The target was a cupin domain-containing protein from Pseudomonadota. Its binding site was a largely hydrophobic surface of β-strands, bordered by loops and a short stretch of helix.

Target sequence: MLRAMFITGIFVSAAIASGTAAAHDPVTWNETVYEVLLDGETTSGQISIFYSETEKPSGPPLHVHDDATETFYVLKGKTKFVVEGKDVIVEEGGVAFVPKGAAHTYRVLDPKGGQQLTILAPAGFEHFFARMAAEGLKIPQDMERINEVAKEFKIRFVGPPLPADE

Starting 80-residue minibinder: MSDVLIVENDPELNRQLNATIERIQRAERENPNLTPAERAYIHLQIVEALRPYLREAGIMSDDEIDDLIREARREARAER

Structure prediction before any mutation:
């Protein structure tokens, strides 16, 4: 009872950035569901964690995080990672680490899709997907606007996504 | 470990992490009134499960992880 009232009261008192309130709700963008599990505001920007899930093979365009490392933990669904031109297949339970500034992408290969945890250090990028969803931006139609927003999150898209298969 | 890492498949870590996620999800279902600070503190179990990896990858030291968890616990108690 009164769940919304207590939660709303807490957030209202601080004039908190909208990103904090929205960070815990799942969003769907680019056919993937994203949920922030550990918000960077809680960690003073040191680390954040988000979960992602897709129901079919998919992956992002090749990109760079200029100021953050990414650690991908594959919970389900065999996934191909490409980091600085080095290919590796990561099975369920595997980890891929992407150093700051490294060009990378991945493709979930499992026909039923996959699930991942992503750890960011430092935090900041975890709010990108909510921004994409809020503006209704789509790949490839809105790439100009997506690239503008990406600058705010210190991301650069530098190439296409991995092909569906051979 | 600041370079591109060789990917490691660790079934023990996977089991531990899946168990941790299931505990968190259950806690959220059973406690629908968790405050934001309490939710954050519960999710730090994921950081604890990943501690050896975060340390080995050079992402966070043990002291940084301990400080993070201590502060989150304090904030969760203050919001109750």
């Amino acid at each position: 009872m009164l769940r919304a009232m207590f939660i709303t009261g807490i957030f209202v008192s601080a004039a908190i950035a909208s990103g904090t309130a929205a960070a815990h709700d799942p969003v769907t963008w680019n056919e993937t569901v994203y949920e922030v599990l550990l918000d960077g505001e809680t960690t003073s920007g040191q680390i954040s964690i988000f979960y992602s899930e897709t129901e079919k093979p998919s992956g992002p365009p090749l990109h760079v995080h200029d100021d953050a490392t990414e650690t991908f933990y594959v919970l389900k669904g065999k996934t191909k990672f490409v980091v600085e031109g080095k290919d590796v297949i990561v099975e369920e339970g595997g980890v891929a680490f992407v150093p700051k500034g490294a060009a990378h992408t991945y493709r979930v290969l499992d026909p039923k899709g996959g699930q991942q945890l992503t750890i960011l250090a430092p935090a900041g990028f975890e709010h990108f997907f909510a921004r994409m969803a809020a503006e209704g931006l789509k790949i490839p139609q809105d790439m100009e606007r997506i690239n503008e927003v990406a600058k705010e999150f210190k991301i650069r898209f530098v190439g296409p996504p991995l092909p569906a298969d051979e | 470990m600041s370079d591109v890492l060789i990917v490691e498949n660790d079934p023990e870590l996977n089991r531990q992490l899946n168990a941790t996620i299931e505990r968190i999800q259950r806690a959220e279902r059973e406690n629908p009134n968790l405050t934001p600070a309490e939710r954050a503190y519960i999710h730090l179990q994921i950081v604890e499960a990943l501690r050896p990896y975060l340390r080995e990858a050079g992402i966070m030291s043990d002291d940084e992880i301990d400080d993070l968890i201590r502060e989150a616990r304090r904030e969760a108690r203050a919001e109750r």

All structures and binding outcomes here were predicted from modelled interfaces, and none was measured.

The first mutant carried Thr35→Val in a binder loop. The starting design could not be placed reliably on the target, so the threonine had no assignable contacts. For predicted binding, the change was beneficial, and the mutant became the current lead. The valine made no consistent contact with the target, so any effect was probably indirect, perhaps through the shape of the loop.

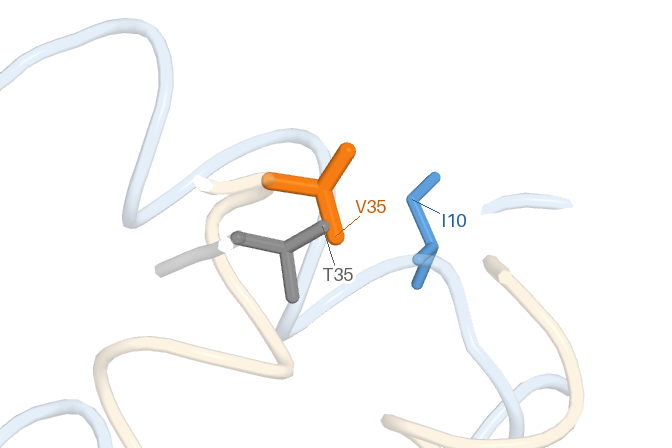
Thr35→Val with target Ile10, showing the old side chain in gray, the new one in orange and the target residue in blue. Each close-up shows one of several predicted models, with close polar atoms joined by dashes; a bond that most other predictions lack is treated as absent in the text.

Ile59→Phe replaced a binder loop residue that rested against target Ala121. The current lead was predicted to be by far the better binder and was kept. The mutant had no dependable binding position, possibly because the rigid aromatic ring did not fit where isoleucine had.

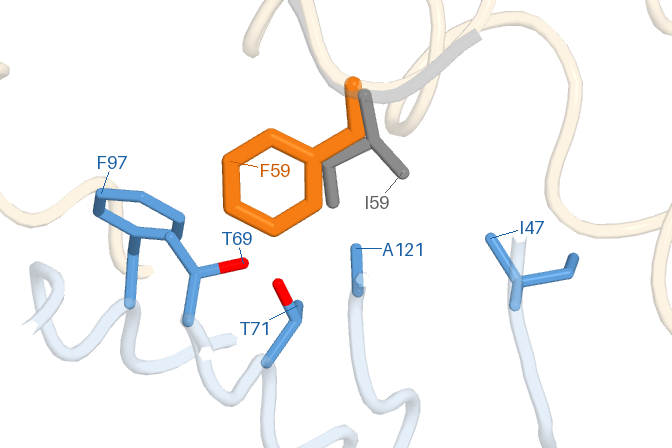
Ile59→Phe laid onto the earlier design's pose, with target Ile47, Thr69, Thr71, Phe97 and Ala121.

Leu5→Met altered a binder loop residue whose backbone hydrogen-bonded to that of target Phe97. The change was neutral for predicted affinity and was not adopted. Methionine kept the bond, as might be expected of an interaction between backbones, and added packing against the same phenylalanine to no evident benefit.

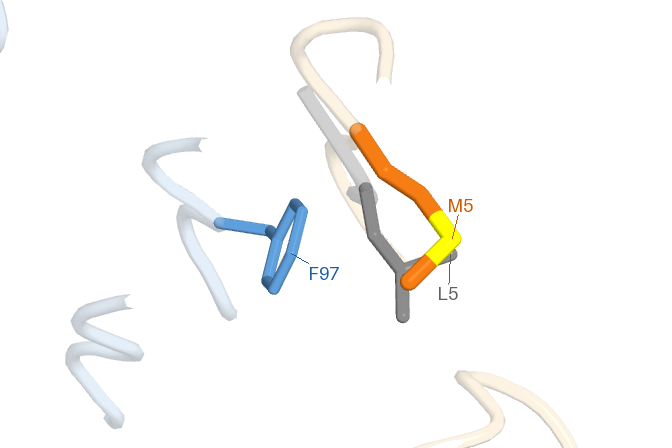
Leu5→Met with target Phe97.

Ile46→Arg fell in the binder's second helix, where the isoleucine lay against target Ile49. In terms of modelled binding, it was severely detrimental and was dropped. No reliable complex emerged, likely because a long, charged side chain was costly to bury against a hydrophobic strand.

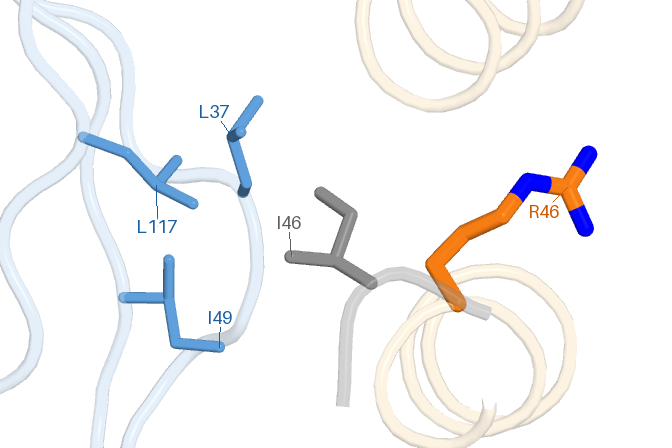
Ile46→Arg with target Leu37, Ile49 and Leu117.

Glu64→Leu replaced a residue of the binder's third helix that only grazed target Gln46. The current lead remained the better predicted binder. The mutant could not be placed with confidence, which suggested that a polar side chain mattered here more than its slight contact implied.

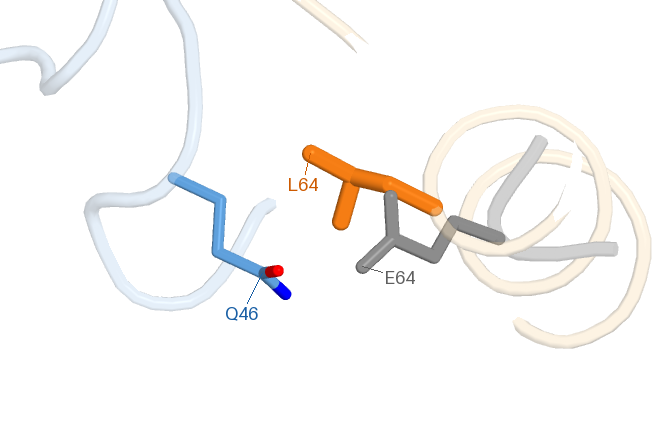
Glu64→Leu with target Gln46.

Tyr53→Leu changed a residue of the binder's second helix that sat against target Val95. It greatly enhanced predicted affinity, and this mutant became the current lead. Leucine kept that contact, while binder Val4 gained packing with target Val88 and Ala96, and binder Val47 with target Leu38. Binder Asn14 lost a backbone hydrogen bond to target Tyr73 and its contact with target Gly93. Removing the bulky ring may have let the binder settle more comfortably onto the strands.

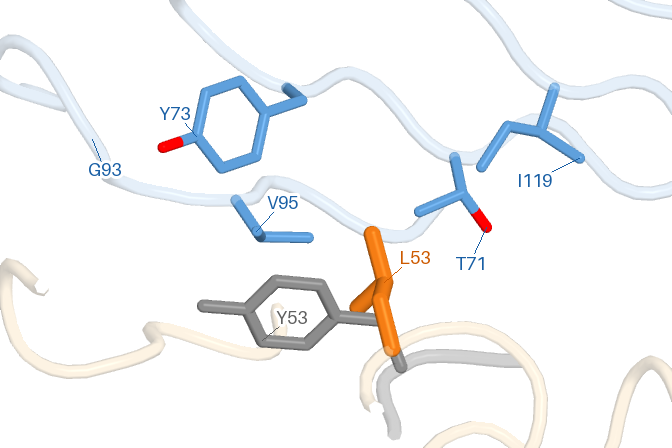
Tyr53→Leu with target Thr71, Tyr73, Gly93, Val95 and Ile119.

His43→Arg, also in the second helix, replaced a histidine that touched target His24 and Leu37 and hydrogen-bonded to the latter's backbone. As far as computed binding went, it was neutral, and histidine stayed. Arginine kept those contacts and added a salt bridge to target Glu35, plus hydrogen bonds to target His24 and the backbone of target Val36. Binder Leu5 and Asn9 also gained contacts, but binder Val4 and Ile21 lost packing, which may have offset the gains.

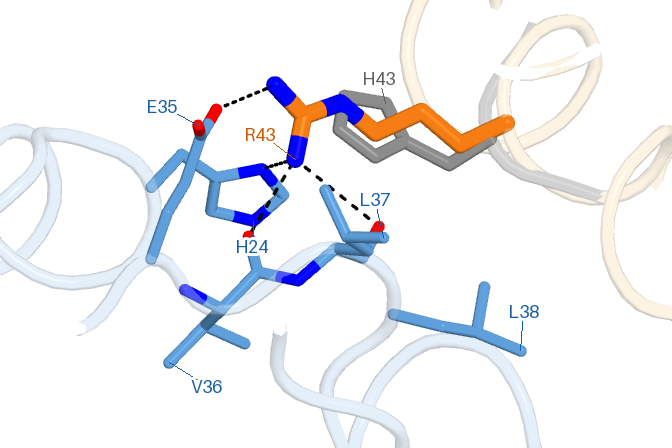
His43→Arg with target His24, Glu35, Val36, Leu37 and Leu38.

Asn18→Gln lengthened a residue of the binder's first helix that brushed target Leu75 and Gln115. The mutant was predicted to roughly match the current lead and was not kept. Glutamine only skimmed target Leu75, so both amides probably contributed little.

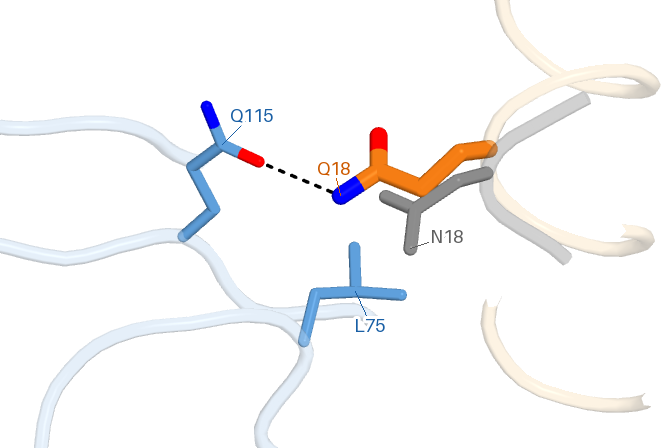
Asn18→Gln with target Leu75 and Gln115.

Leu54→Phe enlarged a residue of the binder's second helix that packed against target Ile47 and Ile119. It reduced predicted affinity and was discarded. The ring reached the same partners, but binder His43, Ile46 and Val47 lost their packing with target His24, Ile49 and Leu38, respectively. The extra bulk may have propped the helix away from the surface.

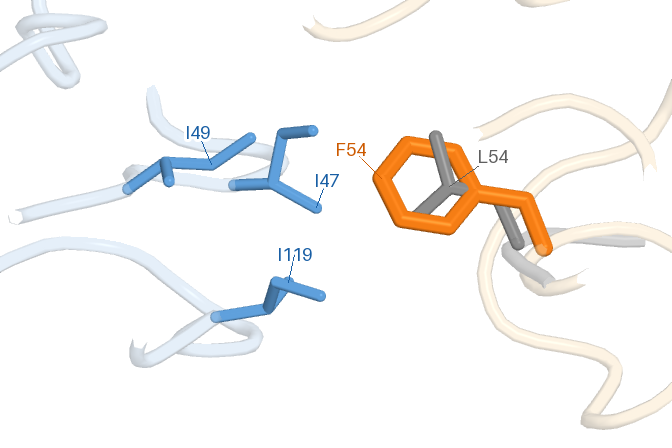
Leu54→Phe with target Ile47, Ile49 and Ile119.

Leu53→Thr revisited the binder position facing target Val95. For modelled binding, the change was neutral, and leucine was retained. Threonine still touched that valine, and binder Leu50 gained contact with target Ile49. Binder Val47 parted from target Leu38, however, and binder Glu64 lost a hydrogen bond to target Gln46. Since a small polar residue served about as well as leucine, the earlier gain probably owed more to removing tyrosine's bulk than to hydrophobicity.

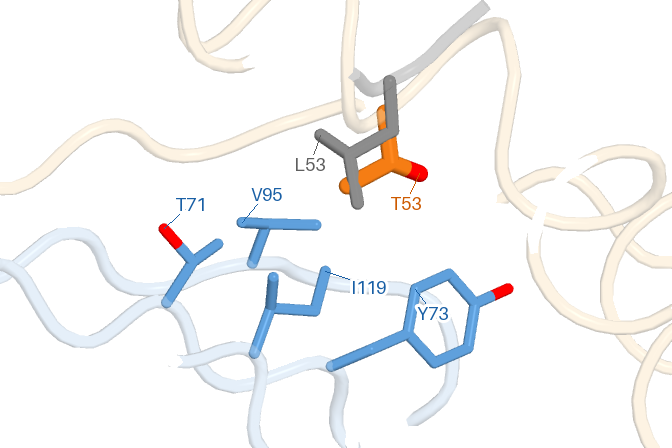
Leu53→Thr with target Thr71, Tyr73, Val95 and Ile119.

Ile24→Thr altered a residue of the binder's first helix in marginal contact with target Leu37. The current lead was expected to bind better and was kept. Threonine had no steady partner, and the binder shifted, losing packing at its Val4 and Ile21. Although binder Asn14 regained contacts, binder Glu28 came close to the like-charged target Glu35. The isoleucine may have helped to hold the helix in position.

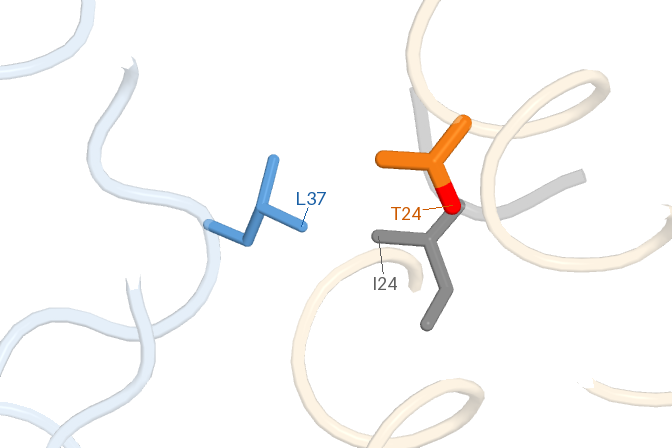
Ile24→Thr with target Leu37.

Gln25→Met replaced the neighbouring binder residue, which packed against target Glu35 and hydrogen-bonded to it. The change lowered computed affinity and was rejected. Methionine touched target Ile7 instead. Binder Leu5, Asn9 and Asn14 gained contacts, while binder Leu17, Ile21 and His43 lost some packing. The likely cause was that methionine's side chain could not donate a hydrogen bond to the carboxylate.

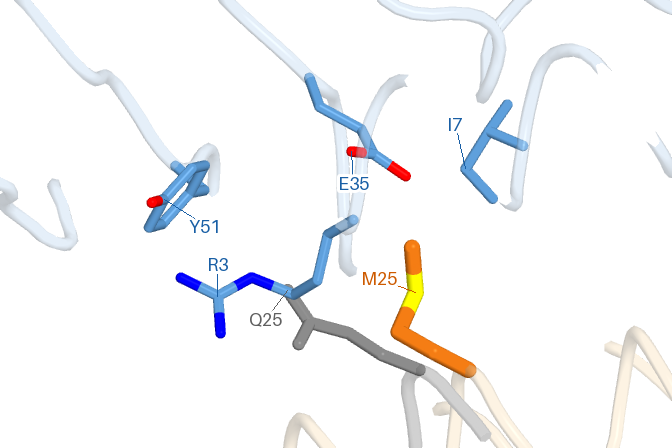
Gln25→Met with target Arg3, Ile7, Glu35 and Tyr51.

Gln25→His exchanged the same glutamine, the partner of target Glu35. As far as predicted binding went, it was beneficial, and the mutant became the current lead. Histidine preserved both the hydrogen bond and the packing. Binder Asn14 regained its backbone bond to target Tyr73, while binder Val4 and Ile21 shed some contacts. The stiffer ring may have presented its donor more favorably, though the contacts alone did not explain the gain.

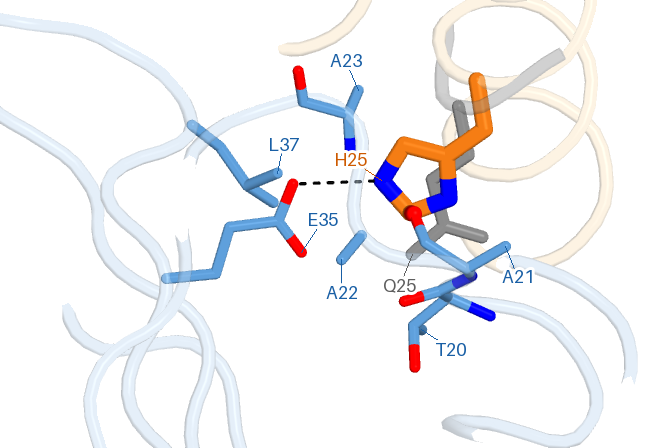
Gln25→His, with the old binder laid onto the new pose, and target residues including Ala23, Glu35 and Leu37.

Asn18→Gln was tried again in this new background, where the binder's asparagine lightly touched target Leu75. The mutant came out about level with the current lead in predicted binding and was not adopted. Glutamine made only glancing contact with target Leu75 and Gln115, again suggesting a peripheral position.

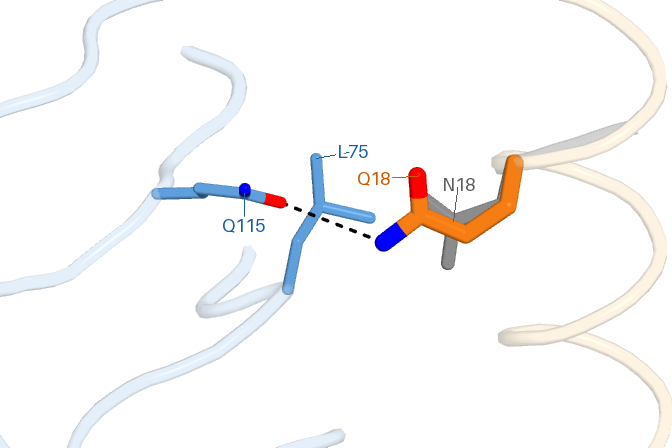
Asn18→Gln with target residues Leu75 and Gln115.

Leu50→Ile changed the branching of a residue in the binder's second helix that lay against target Ile119. It weakened predicted affinity, so leucine stayed. Isoleucine kept the contact and binder Ile46 gained packing with target Ile49, but target Gln46 lost both its packing with binder Met60 and its hydrogen bond to binder Glu64. Branching nearer the backbone may have nudged the binder enough to loosen that edge.

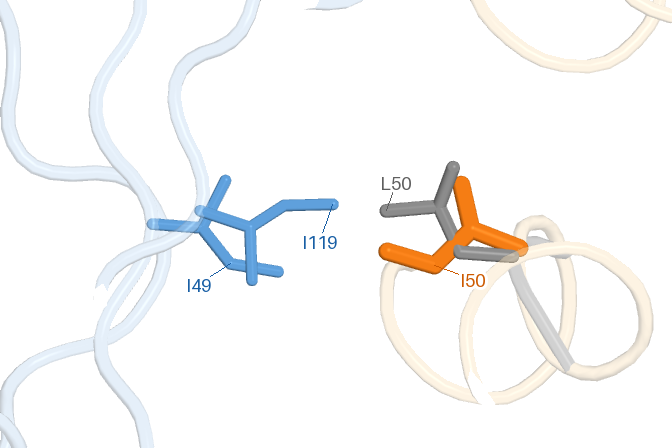
Leu50→Ile with target Ile49 and Ile119.

The best design overall carried Thr35→Val + Tyr53→Leu + Gln25→His. It had a confidently modelled interface and was predicted to bind far better than the starting design.

Final sequence: MSDVLIVENDPELNRQLNATIERIHRAERENPNLVPAERAYIHLQIVEALRPLLREAGIMSDDEIDDLIREARREARAER

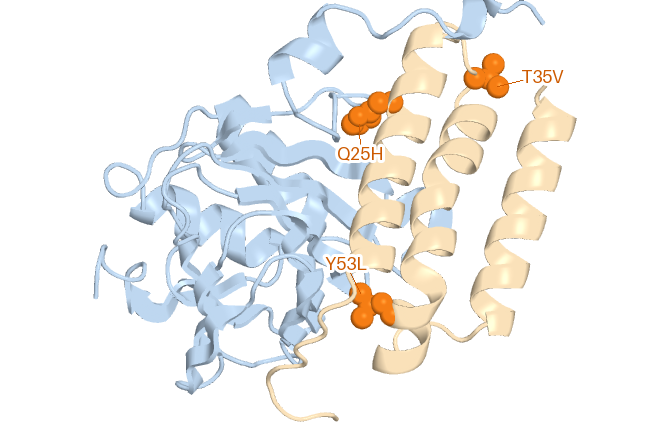
The whole final complex, with the target in pale blue, the binder in pale orange and the side chains that differ from the start as orange spheres.

The predictions favored a binder that covered the target's hydrophobic strands with moderately sized aliphatic side chains. Binder Leu50, Leu53 and Leu54 covered target Ile119, Val95 and Ile47. Leucine did better than isoleucine at 50 and phenylalanine at 54, while 53 accepted leucine or threonine. Binder Leu13 and Leu17 against target Tyr73, Ile21 against target Leu37 and Leu44 against target Leu38 extended the packing, but were never varied.

Around that core, the models preferred polar partners: histidine at binder position 25 for target Glu35, histidine or arginine at 43 for the backbone of target Leu37, and glutamate at 64 for target Gln46. They also favored binder Ile24 and Val35 despite little direct contact. They disfavored aromatic bulk at binder positions 53, 54 and 59, a charged arginine at 46, and hydrophobic replacements for the hydrogen-bonding residues at 25 and 64.